# Tuning a minibinder against a nematode lipase-like protein

The target was a fungal lipase-like domain-containing protein from Panagrolaimus davidi, and the sequence used may be just one domain of it.

Target sequence: MLLLKVSVLLFAVNLASTQFSHDQSVKMINFVAASFTPFMGHDYTPAMACFEKSYPKGNWFVLYTFNLQPCKIKDQCVLWIVSSDKYKIILFAFKGVIGKSDINQTALENIESYIPWIIGNISYGQVNADISKASNGALNIIAPLVAAHHNYDFAFTGHSYGGAIASLTALNVKLALKPAGNVSLFTFGNLFFVYSNVVFF

Starting binder, 85 residues: DDLFLFALMFMTENGEGLFEILTNDEAFKKFEKNADKYAKKFKKAFKKKFGKDIPITAEDQIKIIKLLKDGKPEEAKKLYEEIAQ

Modelled complex:
Amino acid sequence: MLLLKVSVLLFAVNLASTQFSHDQSVKMINFVAASFTPFMGHDYTPAMACFEKSYPKGNWFVLYTFNLQPCKIKDQCVLWIVSSDKYKIILFAFKGVIGKSDINQTALENIESYIPWIIGNISYGQVNADISKASNGALNIIAPLVAAHHNYDFAFTGHSYGGAIASLTALNVKLALKPAGNVSLFTFGNLFFVYSNVVFF
Amino acid sequence: DDLFLFALMFMTENGEGLFEILTNDEAFKKFEKNADKYAKKFKKAFKKKFGKDIPITAEDQIKIIKLLKDGKPEEAKKLYEEIAQ
Repeated sequence: MLLLKVSVLLFAVNLASTQFSHDQSVKMINFVAASFTPFMGHDYTPAMACFEKSYPKGNWFVLYTFNLQPCKIKDQCVLWIVSSDKYKIILFAFKGVIGKSDINQTALENIESYIPWIIGNISYGQVNADISKASNGALNIIAPLVAAHHNYDFAFTGHSYGGAIASLTALNVKLALKPAGNVSLFTFGNLFFVYSNVVFF
Repeated sequence: DDLFLFALMFMTENGEGLFEILTNDEAFKKFEKNADKYAKKFKKAFKKKFGKDIPITAEDQIKIIKLLKDGKPEEAKKLYEEIAQ
């Protein structure tokens, strides 16, 4: 109720408010937009225009585009991993669902679809099983990148279903990999995916 | 940076992912048990990719992963770079 709403708001606000500003959220929208661009034949020209709009002359490079599973909408759950050596940032943009979707919030709120969220011997609560599985798939690619570039800043962003995966992934990076650089999270149209018994700052 | 990234990705390609190894004690123990096998596969892949031998042992791989588990990624990278020279 009110206490639960305050805990959820403090969780999202504390993670976002330590990293959030109006200027940064505007910059992250362009990376969400980039995540919806076509890239047939690895032609990233439309996506590059979006990256450059937010961070000009960034020497941006698309390291990976990766299909996440499970994905309720075929070929729509794409993780974009992009880097800028100029800004010392690796950015993770999680493409969400466009238009009509088979995914709904009620399916994500089903408690029987939730599993323990454990790092080492610490329980942080419960997370949606599908979001957890997609995030774990992403972390297999992300963890080596973070470890090899631990002094970079790491920005996570995503829309809708992709926002939920981005949120869990950013939290796992922050809590488990503990890079020296900043871990920031900006989501747009995010879905509820977690019951947490820990306040995140 | 590219060499360390290649090592981290390849050490985990044939088993549990690196995140699981770093955050799950059972996954780490499984990595330890299979470390000789993974070291041999990594040396093969390294030679195929770079045309050189890398004198990395299973013990070296376990040390690198332990440093990452302990939140010491710079020490892990330094150890790898010393081996890869």

The site centered on a largely nonpolar helical stretch of the target, including L139, A143, P144, L145, A147 and A148. Around it lay target N172, A176 and L177, also helical, and loop residues G120 and H150. The starting binder engaged it mainly through helices 1 and 2, with help from helices 4 and 5.

Nothing was measured in a lab: every structure and every effect was computed by prediction. Each variant was made from the incumbent, the best design so far, and compared with it.

## 1. F4M, L5F and M9F

Predicted affinity decreased sharply with F4M, L5F and M9F. In binder helix 1, F4 had rested against target A148, L5 against P144, L145 and A148, and M9 against P144. The variant could not be placed reliably. Two new rings may have crowded this surface, but no single substitution could be blamed.

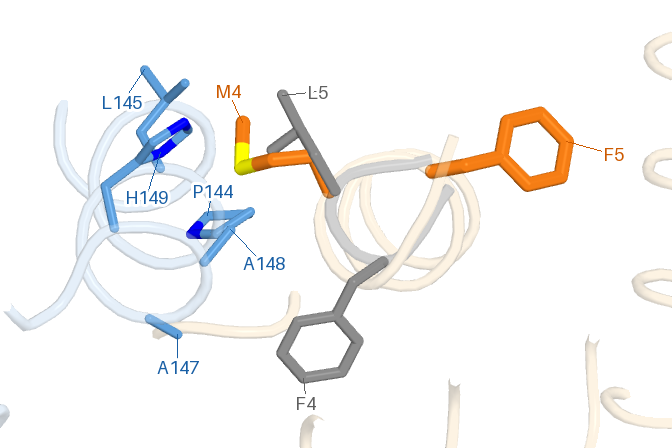
F4M and L5F overlaid on the incumbent's pose near target P144, L145 and A148, with old side chains gray, new ones orange and target residues blue. Dashes in these pictures mark polar contacts in a single prediction; the text counts only contacts that most of the models share.

## 2. F4Y, T23E and E74N

Combining F4Y, T23E and E74N made predicted affinity much lower. Binder T23, in helix 2, had touched target I119 and shared a backbone hydrogen bond with G120, while binder E74, in helix 5, had hydrogen-bonded to target H150. With no trustworthy complex to inspect, I could only suspect the added polarity at positions 4 and 23 or the shorter reach at 74.

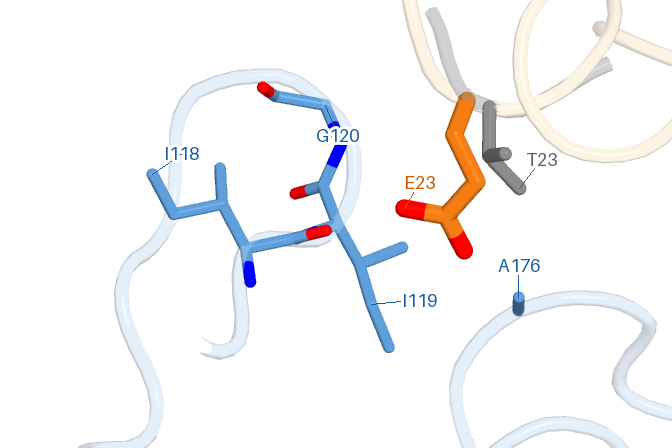
T23E overlaid on the incumbent's pose, beside target I118, I119, G120 and A176.

## 3. L5Y

L5Y left predicted binding essentially unchanged. The tyrosine kept leucine's contacts with target P144, L145 and A148 and added a hydrogen bond to Y64, on a target strand. Meanwhile, binder E74 lost its bond to target H150. Position 5 apparently had room for a ring, but the starting design remained the incumbent.

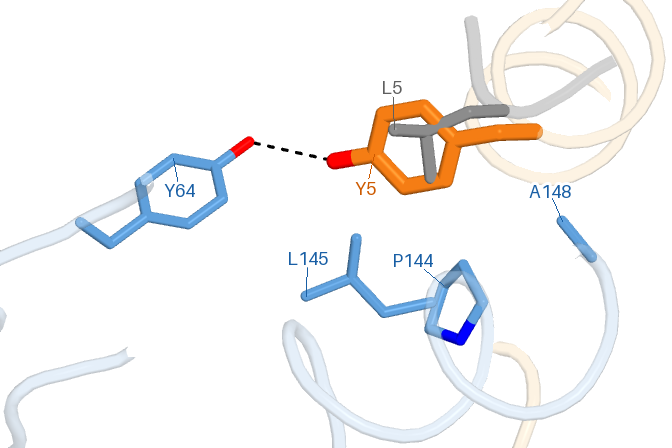
L5Y with target Y64, P144, L145 and A148.

## 4. F4A, L5W and K77F

F4A, L5W and K77F were predicted to diminish binding greatly. Alanine removed the ring that had met target A148, tryptophan added bulk beside it, and phenylalanine replaced a helix 5 lysine that had only grazed A148. The binding mode became uncertain, so the new aromatics evidently did not rescue the combination.

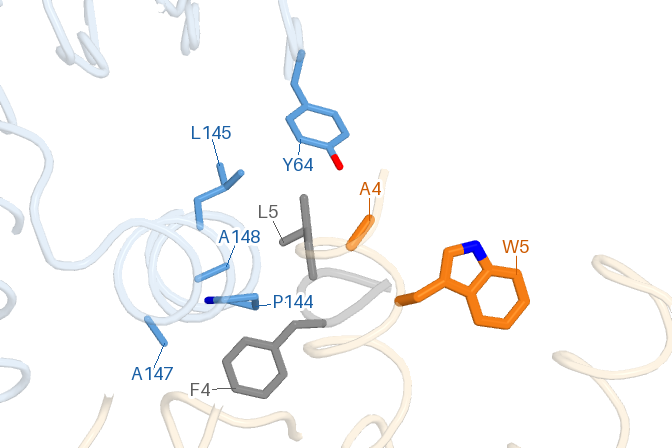
L5W and F4A overlaid on the incumbent's pose, near target Y64, P144, L145 and A148.

## 5. M9Q

With M9Q, predicted affinity increased. Glutamine preserved methionine's contact with target P144 and added a hydrogen bond to target Y64. It is similar in length to methionine but ends in an amide, which plausibly suited this boundary between a proline ring and a polar partner.

Binder T12 also gained contact with target N140, while binder F19 lost target L177 and binder E74 lost its bond to target H150. This variant became the incumbent.

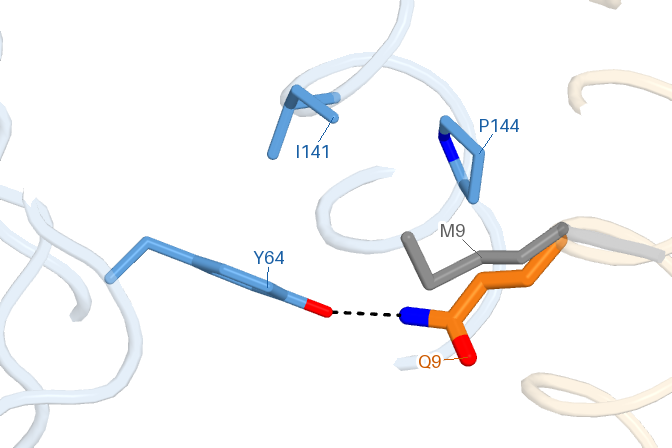
M9Q with target Y64, I141 and P144.

## 6. F4D, D25E and E74R

For F4D, D25E and E74R, predicted binding was heavily reduced, and no dependable complex emerged. F4D put a charge where a ring had covered target A148, and E74R reversed the charge beside target H150. Either seemed a likelier cause than the conservative D25E, in helix 3, where the aspartate had only brushed target N121.

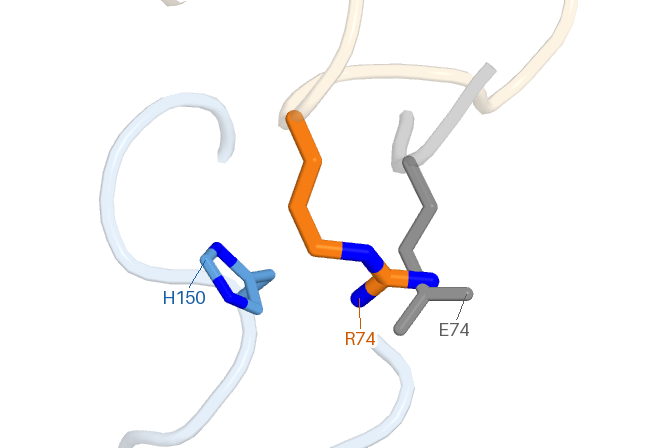
E74R beside target H150.

## 7. T12N, Y38L and L68V

Predicted affinity was higher with T12N, Y38L and L68V. In binder helix 1, N12 retained threonine's contact with target N140 and added a hydrogen bond to its backbone. Position 38, in helix 3, had no persistent target contact before or after, and position 68, in helix 4, stayed marginal to target A147.

Binder L8 gained target A148, binder F19 and L22 gained target L177, and binder T23 lost target I119. The new hydrogen bond was an attractive explanation, though N12 was not tested alone. All three substitutions were carried forward.

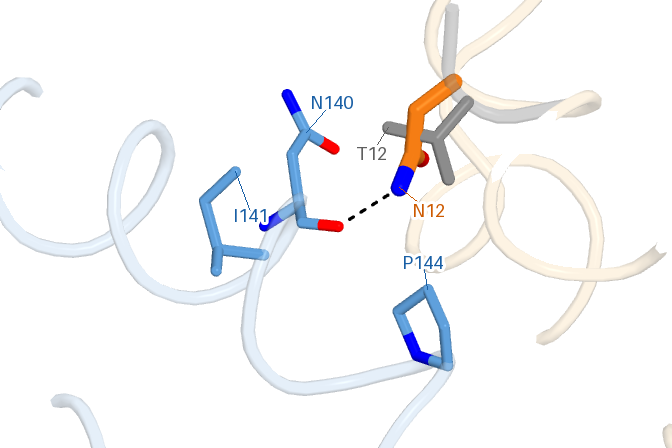
T12N with target N140, I141 and P144.

## 8. Q9M, L18R and F19L

A steep decrease in predicted affinity followed Q9M, L18R and F19L. Methionine gave up the amide that had bonded to target Y64, and arginine brought charge where binder L18 had covered target A143 and P144. Leucine shrank binder F19, which had spanned target L139, A143, N172, A176 and L177. Each was a plausible loss, and the resulting pose was too uncertain to separate them.

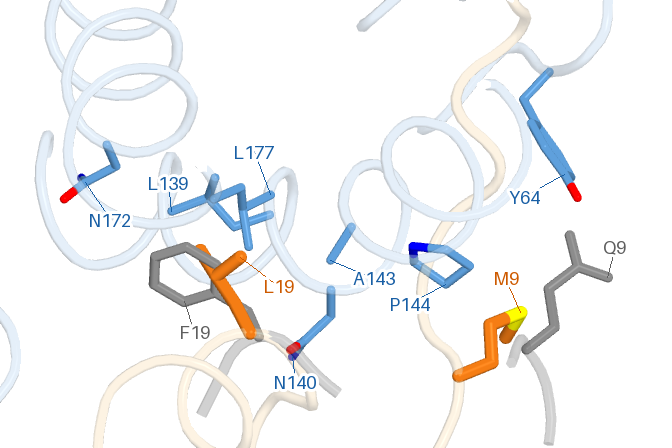
F19L and Q9M overlaid on the incumbent's pose, with target Y64, L139, A143, P144, N172 and L177.

## 9. L5V, L8I and F19L

L5V, L8I and F19L also reduced predicted binding drastically, leaving no credible placement. All three kept nonpolar character, so shape probably mattered. Valine and isoleucine branch near the backbone and favor helices less than the leucines that had lain over target P144 and A148. Leucine at binder position 19 again offered less surface than phenylalanine.

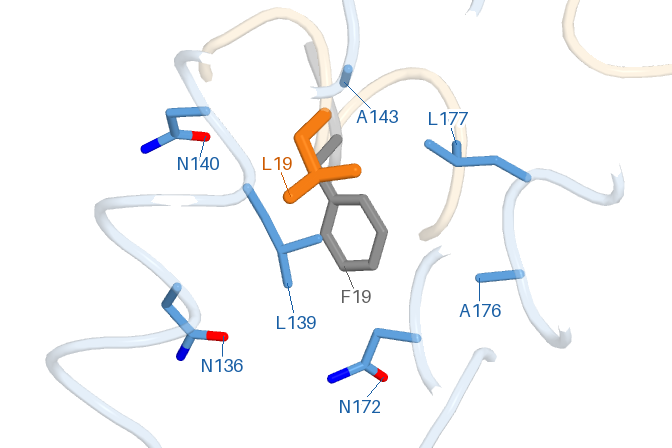
F19L overlaid on the incumbent's pose, among target L139, A143, N172, A176 and L177.

## 10. L22Y

L22Y alone made predicted affinity far lower. Binder L22, in helix 2, had nestled against target L177, whereas the tyrosine variant could not be positioned with confidence. The likely reading was that this leucine-to-leucine contact had little tolerance for a larger, hydroxyl-bearing ring.

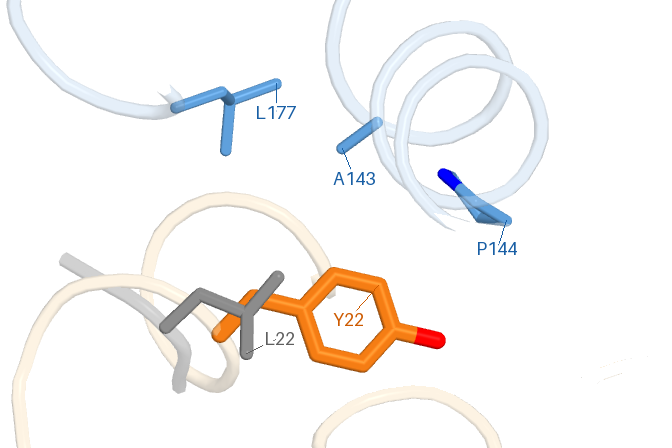
L22Y with target A143, P144 and L177.

## 11. Q9I

Predicted affinity decreased with Q9I. Isoleucine still touched target P144 but could not hydrogen-bond to target Y64. Binder N12 picked up contact with P144, and binder T23 lost its backbone bond to target G120. Together with M9Q, this suggested that position 9 benefited from a polar tip.

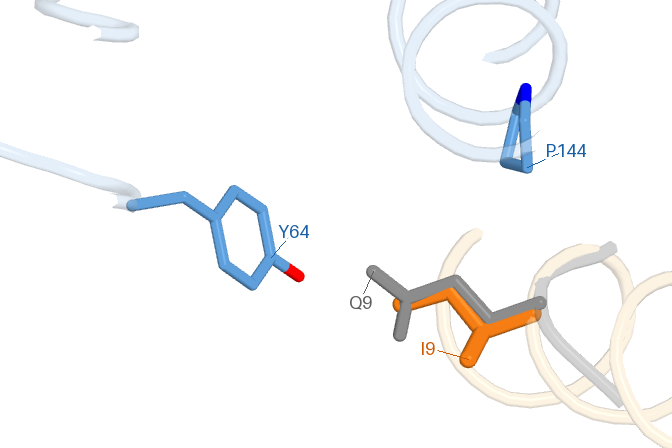
Q9I with target Y64 and P144.

## 12. L8R, L22A and P73G

The set L8R, L22A and P73G was predicted to diminish binding severely, and its placement was unreliable. Binder L8 had covered target P144, A147 and A148, an unwelcoming surface for a charge. Alanine shortened the reach toward target L177, and glycine replaced a rigid helix 5 proline that had leaned on target H150. Their separate costs remained unknown.

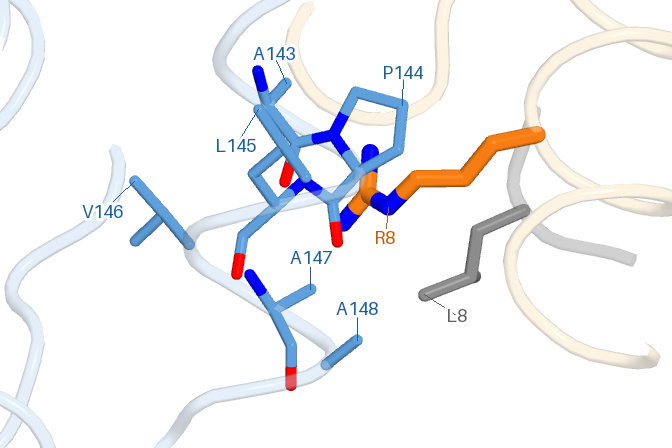
L8R overlaid on the incumbent's pose, near target P144, A147 and A148.

## 13. F4Q, N12S and G17D

Predicted binding was much reduced by F4Q, N12S and G17D. Glutamine replaced the ring over target A148, and serine may have been too short to reproduce asparagine's bond to the target N140 backbone. Aspartate added charge at a binder loop glycine that had skimmed N140. No convincing complex was available to check these ideas.

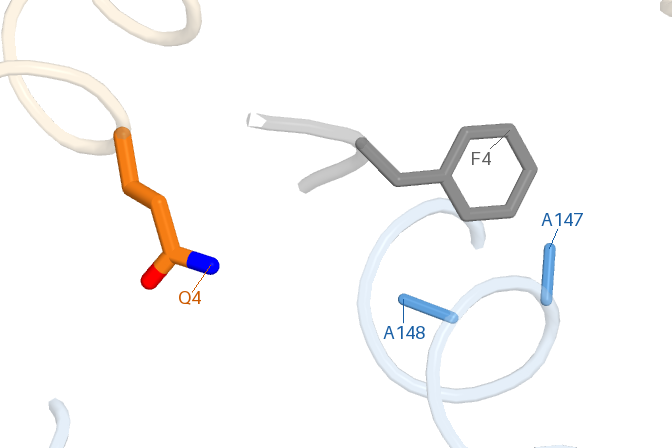
F4Q overlaid on the incumbent's pose, beside target A147 and A148.

## 14. K77R, E81D and E82K

K77R, E81D and E82K, all in helix 5, were predicted to boost binding. Binder K77 had made no lasting target contact, but R77 hydrogen-bonded to the backbone of target A148. Arginine's long side chain ends in a group well suited to donating to backbone carbonyls. Positions 81 and 82 had no stable target contact before or after, so R77 was the likeliest contributor, although it was not isolated. The variant became the incumbent.

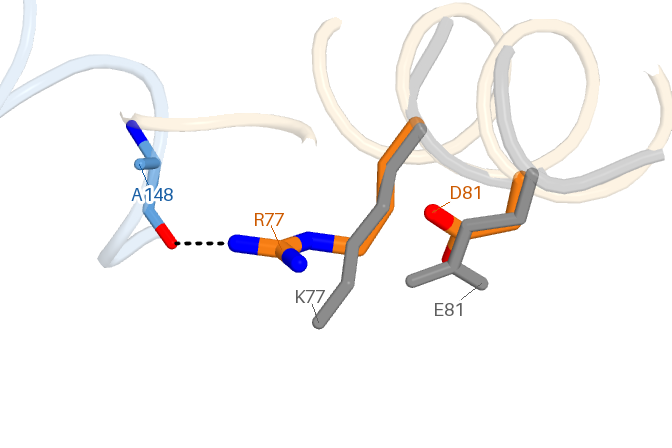
K77R and E81D, with target A148.

## 15. Q9L, N12T and V68L

With Q9L, N12T and V68L, predicted affinity was lower. Binder L9 and T12 still touched target P144 and N140, respectively, but the hydrogen bonds to Y64 and the N140 backbone disappeared. Binder L68 made fuller contact with target A147, while binder L8 lost target A148. The extra nonpolar contact apparently could not offset these losses.

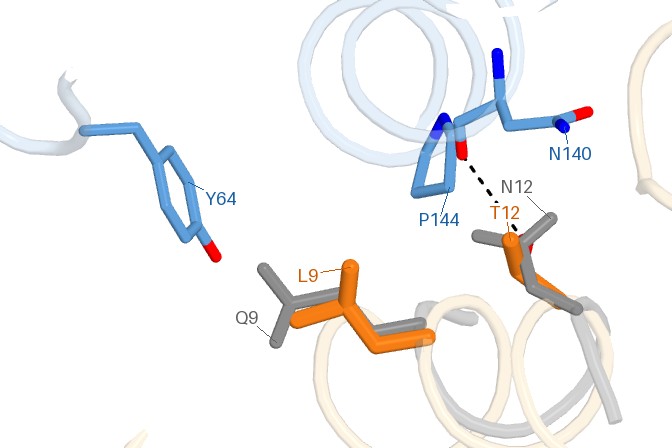
Q9L and N12T with target Y64, N140 and P144.

## 16. N12D, F19R and L22G

N12D, F19R and L22G decreased predicted affinity by a wide margin, with no well-defined complex. Aspartate lacked the side-chain donor that asparagine had offered the target N140 backbone. Arginine put charge into the mostly nonpolar patch around target L139, A143 and A176, and glycine removed the side chain facing target L177. Any of these could have contributed.

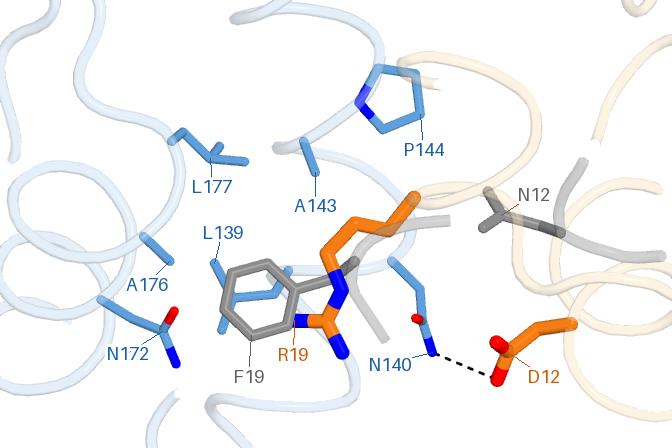
F19R and N12D overlaid on the incumbent's pose, with target L139, N140, A143, A176 and L177.

## What the predictions favored

The best design was variant 14, carrying M9Q, T12N, Y38L, L68V, K77R, E81D and E82K. Its predicted affinity was far higher than the starting design's, and its interface was modelled with confidence.

Final binder: DDLFLFALQFMNENGEGLFEILTNDEAFKKFEKNADKLAKKFKKAFKKKFGKDIPITAEDQIKIIKLVKDGKPEEARKLYDKIAQ

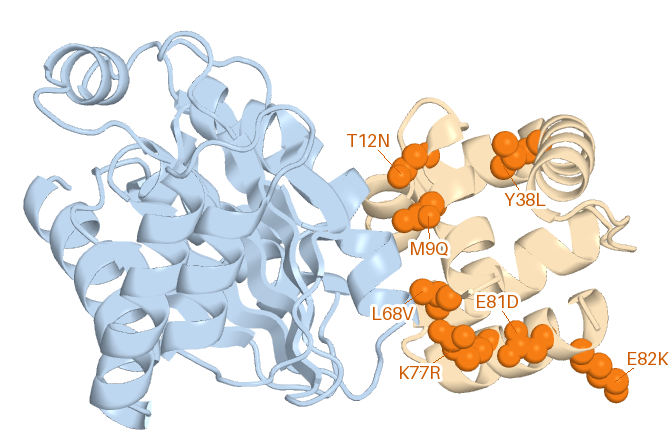
The final complex, with the target pale blue, the binder pale orange and side chains that differ from the start as orange spheres.

The predictions favored a nonpolar center. Binder F4, L5, L8 and L18 covered the target helix from A143 to A148, binder F19 bridged target L139 and A143 to N172, A176 and L177, and binder L22 met target L177. Position 5 also accepted tyrosine, without benefit.

Around that center, they favored side chains able to hydrogen-bond: binder Q9 to target Y64, binder N12 to the target N140 backbone, and binder R77 to the target A148 backbone. Only Q9 was supported by single substitutions. Binder E74 also bonded to target H150 in the final model, although that bond came and went.

The clearest things to avoid were tyrosine at position 22 and a purely nonpolar side chain at position 9. Every variant that replaced F4, L8, L18 or F19 was predicted to bind far more weakly, though always with other substitutions present. The safest course was therefore to preserve those shapes, keep charge out of the center, and place polar groups at the rim where they could reach a partner.